# Substitutions in an antibody Fv against a cyanobacterial putative restriction endonuclease

The binder covered a surface formed mostly by loops on a putative restriction endonuclease domain-containing protein from Cyanobacteriota. Hydrophobic side chains lay there among acidic residues and accessible backbone groups.

Target sequence: MGNTYTTGFPQHINMSFFLRLPWPEGEPHAYCSHESAEYLADLLGKRAAIRQAKPITLPNDSEPEPDIAIVQRLGREYREHHPYPENIFWLIEYANSSLEKDLERKSKIYAEAGILEYWVVNLKKLHLVVFREILDGEYATKLTLTAGTIQPLAFPDISIAVEQIINS

Starting Fv: VH: EVQLVESGGGLVQPGGSLRLSCAASGFTADNSIAHWVRQAPGKGLEWVASIVLSTGTTYYADSVKGRFTISADTSKNTAYLQMNSLRAEDTAVYYCARIDLEDSGIVFEGFDYWGQGTLVTVSS VL: DIQMTQSPSSLSASVGDRVTITCRASQSINNYLAWYQQKPGKAPKLLIYSASTLQSGVPSRFSGSRSGTDFTLTISSLQPEDFATYYCQQNYLGPTWYTFGQGTKVEIK

Predicted structure:
Amino acid sequence: MGNTYTTGFPQHINMSFFLRLPWPEGEPHAYCSHESAEYLADLLGKRAAIRQAKPITLPNDSEPEPDIAIVQRLGREYREHHPYPENIFWLIEYANSSLEKDLERKSKIYAEAGILEYWVVNLKKLHLVVFREILDGEYATKLTLTAGTIQPLAFPDISIAVEQIINS
Amino acid sequence: EVQLVESGGGLVQPGGSLRLSCAASGFTADNSIAHWVRQAPGKGLEWVASIVLSTGTTYYADSVKGRFTISADTSKNTAYLQMNSLRAEDTAVYYCARIDLEDSGIVFEGFDYWGQGTLVTVSS
Amino acid sequence: DIQMTQSPSSLSASVGDRVTITCRASQSINNYLAWYQQKPGKAPKLLIYSASTLQSGVPSRFSGSRSGTDFTLTISSLQPEDFATYYCQQNYLGPTWYTFGQGTKVEIK
Repeated sequence: MGNTYTTGFPQHINMSFFLRLPWPEGEPHAYCSHESAEYLADLLGKRAAIRQAKPITLPNDSEPEPDIAIVQRLGREYREHHPYPENIFWLIEYANSSLEKDLERKSKIYAEAGILEYWVVNLKKLHLVVFREILDGEYATKLTLTAGTIQPLAFPDISIAVEQIINS
Repeated sequence: EVQLVESGGGLVQPGGSLRLSCAASGFTADNSIAHWVRQAPGKGLEWVASIVLSTGTTYYADSVKGRFTISADTSKNTAYLQMNSLRAEDTAVYYCARIDLEDSGIVFEGFDYWGQGTLVTVSS
Repeated sequence: DIQMTQSPSSLSASVGDRVTITCRASQSINNYLAWYQQKPGKAPKLLIYSASTLQSGVPSRFSGSRSGTDFTLTISSLQPEDFATYYCQQNYLGPTWYTFGQGTKVEIK
């Protein structure tokens, strides 16, 4: 336990920081999530803040950590609280086929919490599932996309290339 | 200053067609959403249709789907509502409205610009 | 569909009165609610967005609040120019769908 990691790791210089170099192929999940976040940050500019693997706060006080949360740019206010549903434009989760059903079931939690839009990316099947339009605590619209563009509900003027999200 | 001016209203028989126009001035970006909202005489407001000017994406209320078509010519800064198969219940003042996404950045802040409306009367 | 139910349908009040108008959504819409004022023969005017944020140029006697799915527009001291019909609007499903309440007519005694 020399350089103690907090669950067996030392709290040194981001022990969760795994040198990208030791894993040249990296997890497809971590790589694609990072590339998507950079792409979205370039498209959205100052109109939104991009949070990666950071907590959000739901009405039941649970604090999930979605892979990407696109939120209002509130700056230092997020030192006082995590984003609430009204601060969140949409969420993105990345999965392979074995996790996709679990993340799609999670859509009910996000719809009940009032998260307007939720995306699930399947990295093996290379498709994007989009949940939006909350009616009666459930997303009334589910799209499955493999190509083309999509506009998030909050930014209908921004065309996001589906391939940039699913095939980085 | 933004101004929205509707035109094209008038009297038409059931089953007929009209095309409404909404000319915008003081609006320089095609980064906005144009809306049509109608108000039957003595009644409340009813959203009809929307178009995202930059993408051409359109949305319609169920009451008008298949009969009305919203479109825009961004070079003329003008939105249109083609109304076909008109019915008596389509009688209303038709307002155009805009959300300017350059200013607000998001769609959730309500309709901040409105025209003065144009009357459409559908009577047999 | 999201239904927006306003109450009352109409009211009469005197100058200086505190006036309260309510709007109930048929489901949670977070704070994605706008209030509009419409004077006779005129277009609607946006007063409040995001449930409680005053639009620029709107007098501070107007305020909005939320309790769950119940939203309230308050005019703290009614003025003669506040004679109008008031509408709430959900934009929770925007840009794909919008719903207005049926309106509340405020008459000055």

All structures were computed, and each reported effect rests on a prediction rather than a measurement. Residues are numbered sequentially along each chain.

## 1. Light-chain Y92T

Light-chain Tyr92, in CDR-L3, rested against target Leu116 and Ile134. The Y92T mutant was predicted to bind about as well as the starting design and was not kept. Threonine retained Leu116 but lost Ile134, and contacts with target Gln151 and Leu153 disappeared elsewhere. The aromatic ring thus appeared dispensable.

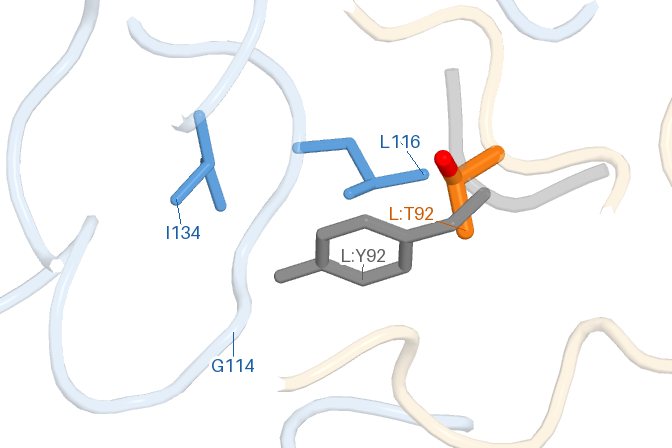
Light-chain Y92T, with the old side chain gray, the new one orange, and target Gly114, Leu116 and Ile134 blue. Only one of the repeated predictions is pictured each time, with dashes for its possible hydrogen bonds; the text counts only contacts that most of the models share.

## 2. Heavy-chain T55S

The binder was changed by T55S in CDR-H2, where threonine contacted target Gln151. Predicted binding was impaired, and threonine stayed. Serine only grazed target Pro156. The missing methyl group may have supplied useful packing, although the previous mutant had lost the Gln151 contact without penalty.

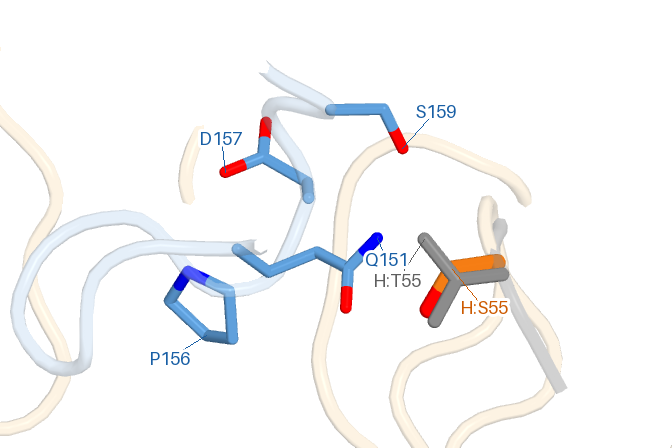
Heavy-chain T55S with target Gln151, Pro156, Asp157 and Ser159.

## 3. Light-chain Q27W

Light-chain Gln27, in CDR-L1, hydrogen-bonded to the backbone of target Ile134 and Asp136. Under Q27W, predicted binding was far worse, and the substitution was dropped. The mutant could not be placed reliably on the target. Bulky tryptophan probably could not reproduce the bonds made by the glutamine amide.

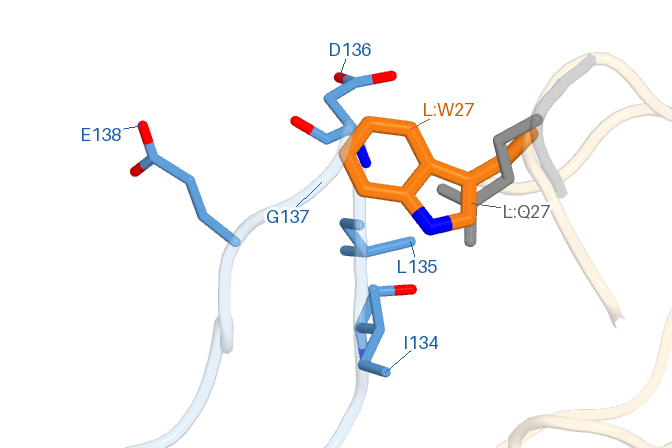
Light-chain Q27W laid onto the earlier design's pose, beside target Ile134, Leu135 and Asp136.

## 4. Light-chain N30L

N30L replaced a CDR-L1 asparagine that hydrogen-bonded to the backbone of target Gly114. The computed effect was favorable for binding, and the substitution was carried forward. Leucine packed against target Pro85, Glu86 and Gly114. Light-chain Tyr92 acquired a hydrogen bond to the Gly114 backbone, while heavy-chain Thr55 lost target Gln151. Broader packing, with another residue satisfying the backbone, plausibly outweighed the losses.

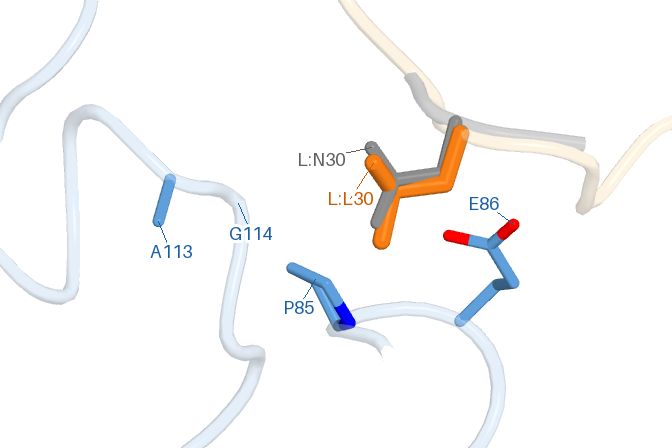
Light-chain N30L with target Pro85, Glu86, Ala113 and Gly114.

## 5. Light-chain N31H

The next change, N31H, was made at a CDR-L1 asparagine in marginal contact with target Glu86. The outcome was a steep decline in predicted binding, so asparagine remained. No dependable arrangement of the complex emerged. The slight original contact did not explain so large an effect.

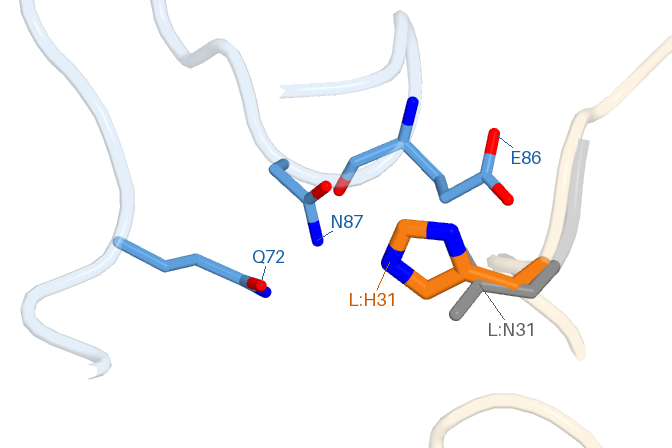
Light-chain N31H superimposed on the earlier design's pose, with target Gln72, Glu86 and Asn87.

## 6. Light-chain Y92F

Light-chain Tyr92 now hydrogen-bonded to the target Gly114 backbone and lay against Leu116 and Ile134. Introduced into the best design so far, Y92F produced a gain in predicted binding and was retained alongside N30L. Phenylalanine preserved the hydrophobic contacts without the hydrogen bond. That bond may not have repaid the cost of removing the hydroxyl from water.

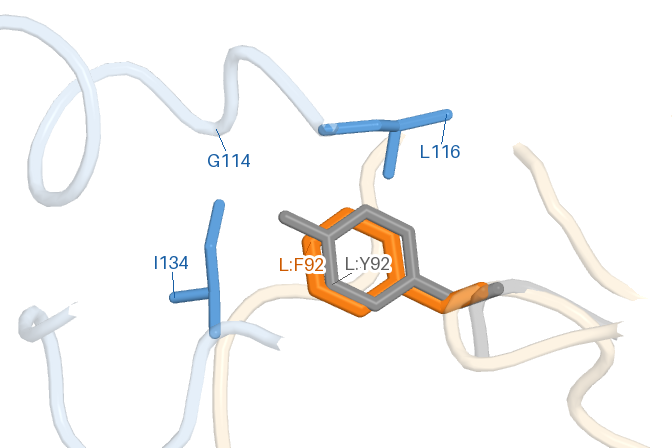
Light-chain Y92F with target Gly114, Leu116 and Ile134.

## 7. Light-chain F92M

Light-chain Phe92 contacted target Leu116 and Ile134. The F92M mutant was predicted to bind about equally well, and phenylalanine stayed. Methionine touched target Gly114 and Leu116. Heavy-chain Val107 gained a backbone hydrogen bond with target Ala154 and contact with Pro156, while light-chain Leu93 shifted from target Glu133 to Leu153 and light-chain Pro95 lost its packing. These changes apparently balanced out.

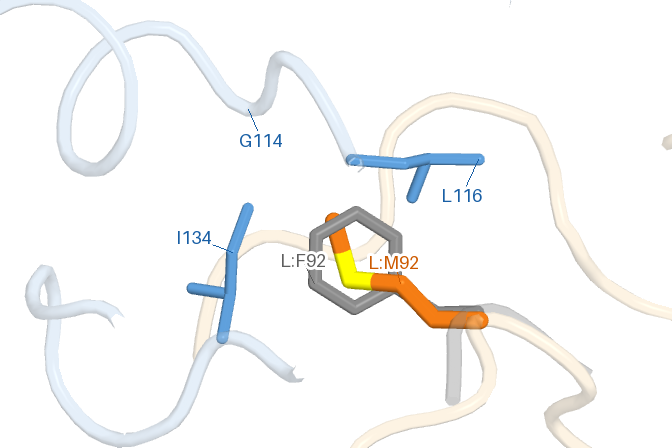
Light-chain F92M with target Gly114, Leu116 and Ile134.

## 8. Heavy-chain S54N

The binder was altered by S54N in CDR-H2, where serine scarcely reached target Asp157. No net effect on predicted binding followed, and the substitution was not adopted. Asparagine packed against Asp157 and hydrogen-bonded to its backbone, and heavy-chain Val52 also met that residue. The new bond may merely have replaced one to water.

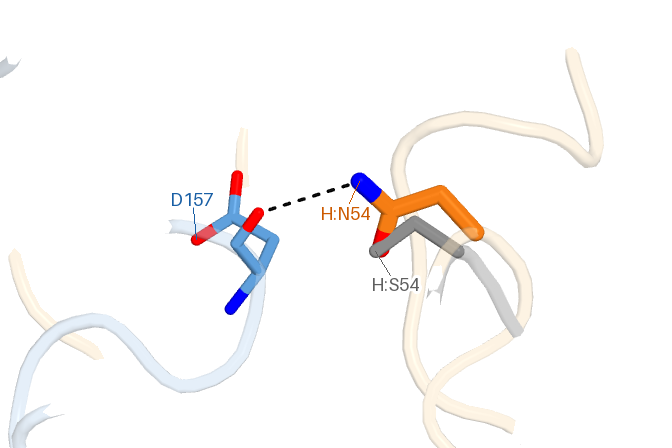
Heavy-chain S54N with target Asp157.

## 9. Light-chain T96H

Light-chain Thr96, in CDR-L3, lay against target Glu133 and hydrogen-bonded to it. Under T96H, modelled binding was much worse, so threonine was kept. Histidine maintained these interactions and also reached target Leu153, while target Pro156 exchanged contact with light-chain Pro95 for heavy-chain Val107. The contacts did not account for the decline, though the larger ring may have strained the loop.

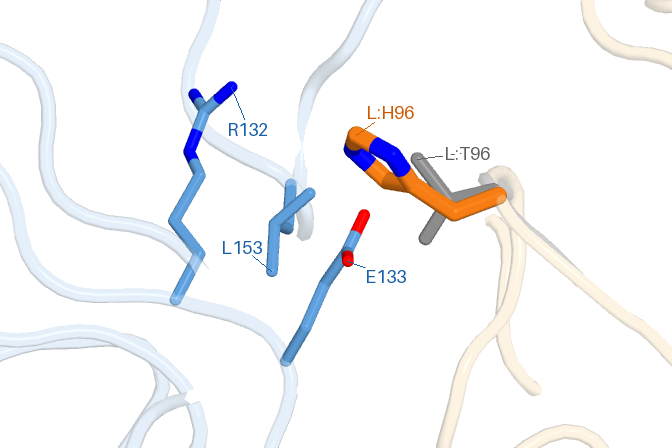
Light-chain T96H with target Arg132, Glu133 and Leu153.

## 10. Light-chain L30M

L30M replaced the leucine that sat against target Pro85, Glu86 and Gly114. The computed effect was unfavorable for binding, and leucine remained. Methionine touched the same residues, and contacts with target Leu135 and Asp157 appeared elsewhere. The contacts therefore offered no explanation; the more flexible side chain may have been costlier to immobilize.

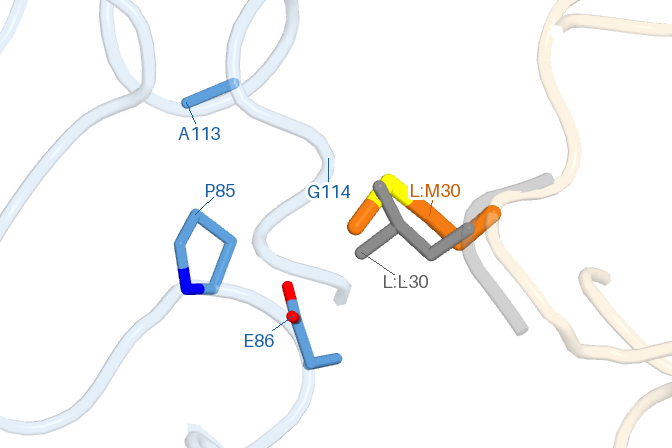
Light-chain L30M with target Pro85, Glu86, Ala113 and Gly114.

## 11. Light-chain L30F

Another change, L30F, was made at the same leucine, which contacted target Pro85, Glu86 and Gly114. The outcome was a decline in predicted binding, and the mutant was set aside. Phenylalanine kept Gly114 but left Pro85 and Glu86 for target Ala113. Contacts with target Leu135 and Asp157 again appeared, while light-chain Thr96 lost its packing against target Glu133. The rigid ring probably fitted less well than leucine.

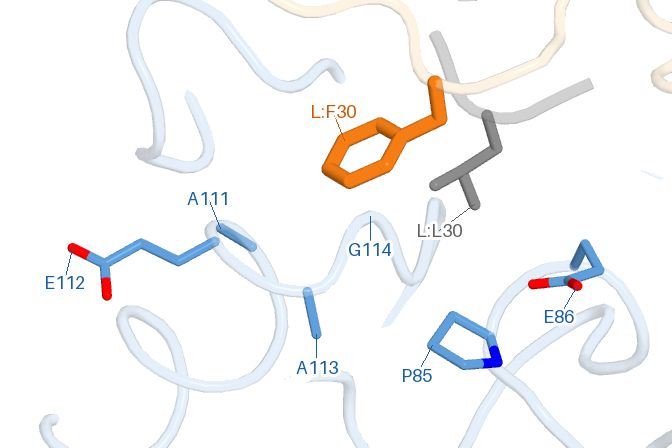
Light-chain L30F with target Pro85, Glu86 and Ala111 through Gly114.

## 12. Light-chain F92R

Light-chain Phe92 covered target Leu116 and Ile134. Introduced into the best design so far, F92R produced a large loss in predicted binding and was discarded. The mutant's position on the target was uncertain. A charged group was probably poorly accommodated against these hydrophobic side chains.

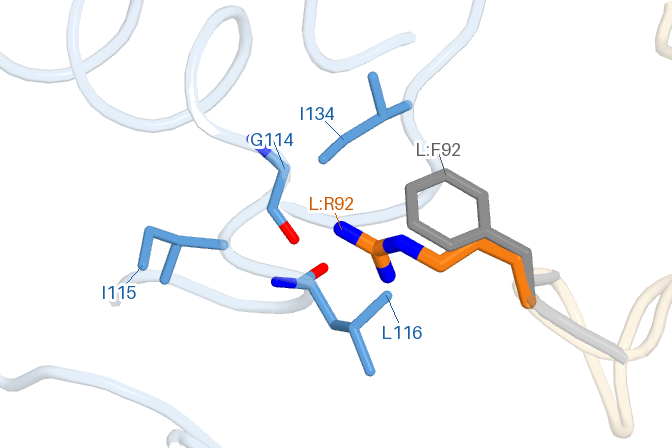
Light-chain F92R overlaid on the earlier design's pose, with target Gly114, Ile115, Leu116 and Ile134.

## 13. Heavy-chain S54R

Heavy-chain Ser54 made only glancing contact with target Asp157. The S54R mutant was predicted to bind better and became the best design so far. Arginine packed against Asp157 and formed a salt bridge with it, and heavy-chain Val107 gained contact with target Pro156. Because asparagine had reached the same aspartate without benefit, charge pairing was the likely advantage.

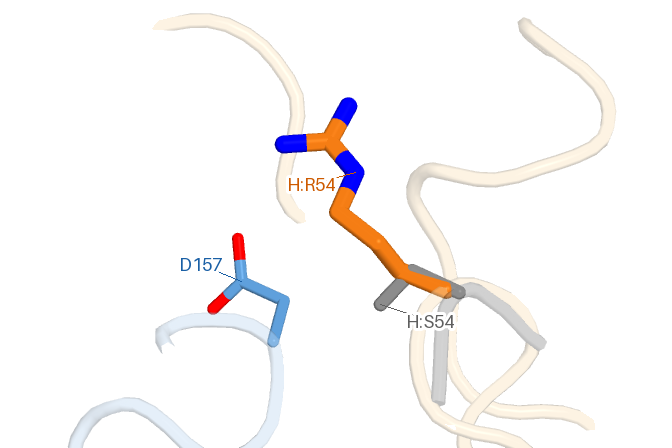
Heavy-chain S54R with target Asp157.

## 14. Light-chain Q27K

The binder was changed by Q27K, replacing the glutamine hydrogen-bonded to the backbone of target Ile134 and Asp136. Severe impairment of predicted binding followed, and glutamine was retained. Lysine formed a salt bridge with Asp136 but lost the backbone bonds. As with tryptophan, the result suggested a need for the amide, which can both donate and accept hydrogen bonds.

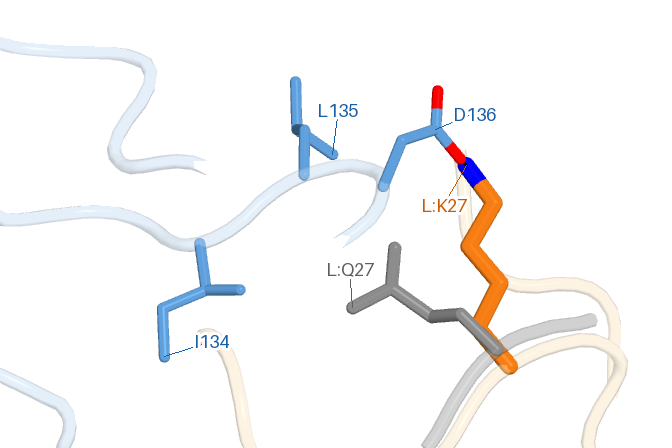
Light-chain Q27K with target Ile134, Leu135 and Asp136.

## The final design and the target's preferences

The best design overall combined light-chain N30L+Y92F with heavy-chain S54R. It was predicted to bind far better than the starting Fv, and its interface was modelled with confidence.

Final Fv: VH: EVQLVESGGGLVQPGGSLRLSCAASGFTADNSIAHWVRQAPGKGLEWVASIVLRTGTTYYADSVKGRFTISADTSKNTAYLQMNSLRAEDTAVYYCARIDLEDSGIVFEGFDYWGQGTLVTVSS VL: DIQMTQSPSSLSASVGDRVTITCRASQSILNYLAWYQQKPGKAPKLLIYSASTLQSGVPSRFSGSRSGTDFTLTISSLQPEDFATYYCQQNFLGPTWYTFGQGTKVEIK

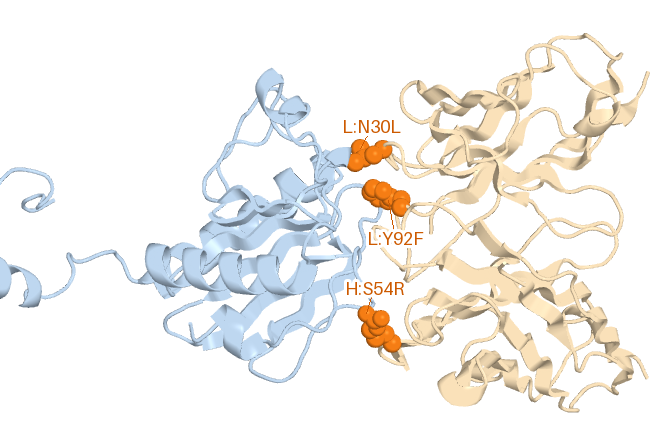
The whole final complex, with the target pale blue, the binder pale orange and side chains that differ from the start as orange spheres.

The predictions favored hydrophobic side chains of suitable shape around target Gly114. Light-chain position 30, facing target Pro85 and Glu86, preferred leucine to asparagine, methionine or phenylalanine. Light-chain position 92, over target Leu116 and Ile134, favored phenylalanine, accepted methionine about equally and strongly disfavored arginine. Heavy-chain Ile106, Val107 and Phe108 together covered target Phe89, Leu116, Ala154 and Pro156, although their contribution was not tested.

Among polar contacts, the predictions favored arginine at heavy-chain position 54 opposite target Asp157, glutamine at light-chain position 27 for the backbone of target Ile134 and Asp136, and compact threonine at light-chain position 96 beside target Glu133. They also supported keeping heavy-chain Thr55 and light-chain Asn31. They argued against the larger rings tried at light-chain positions 27, 31 and 96, and against trading the glutamine's backbone hydrogen bonds for a salt bridge.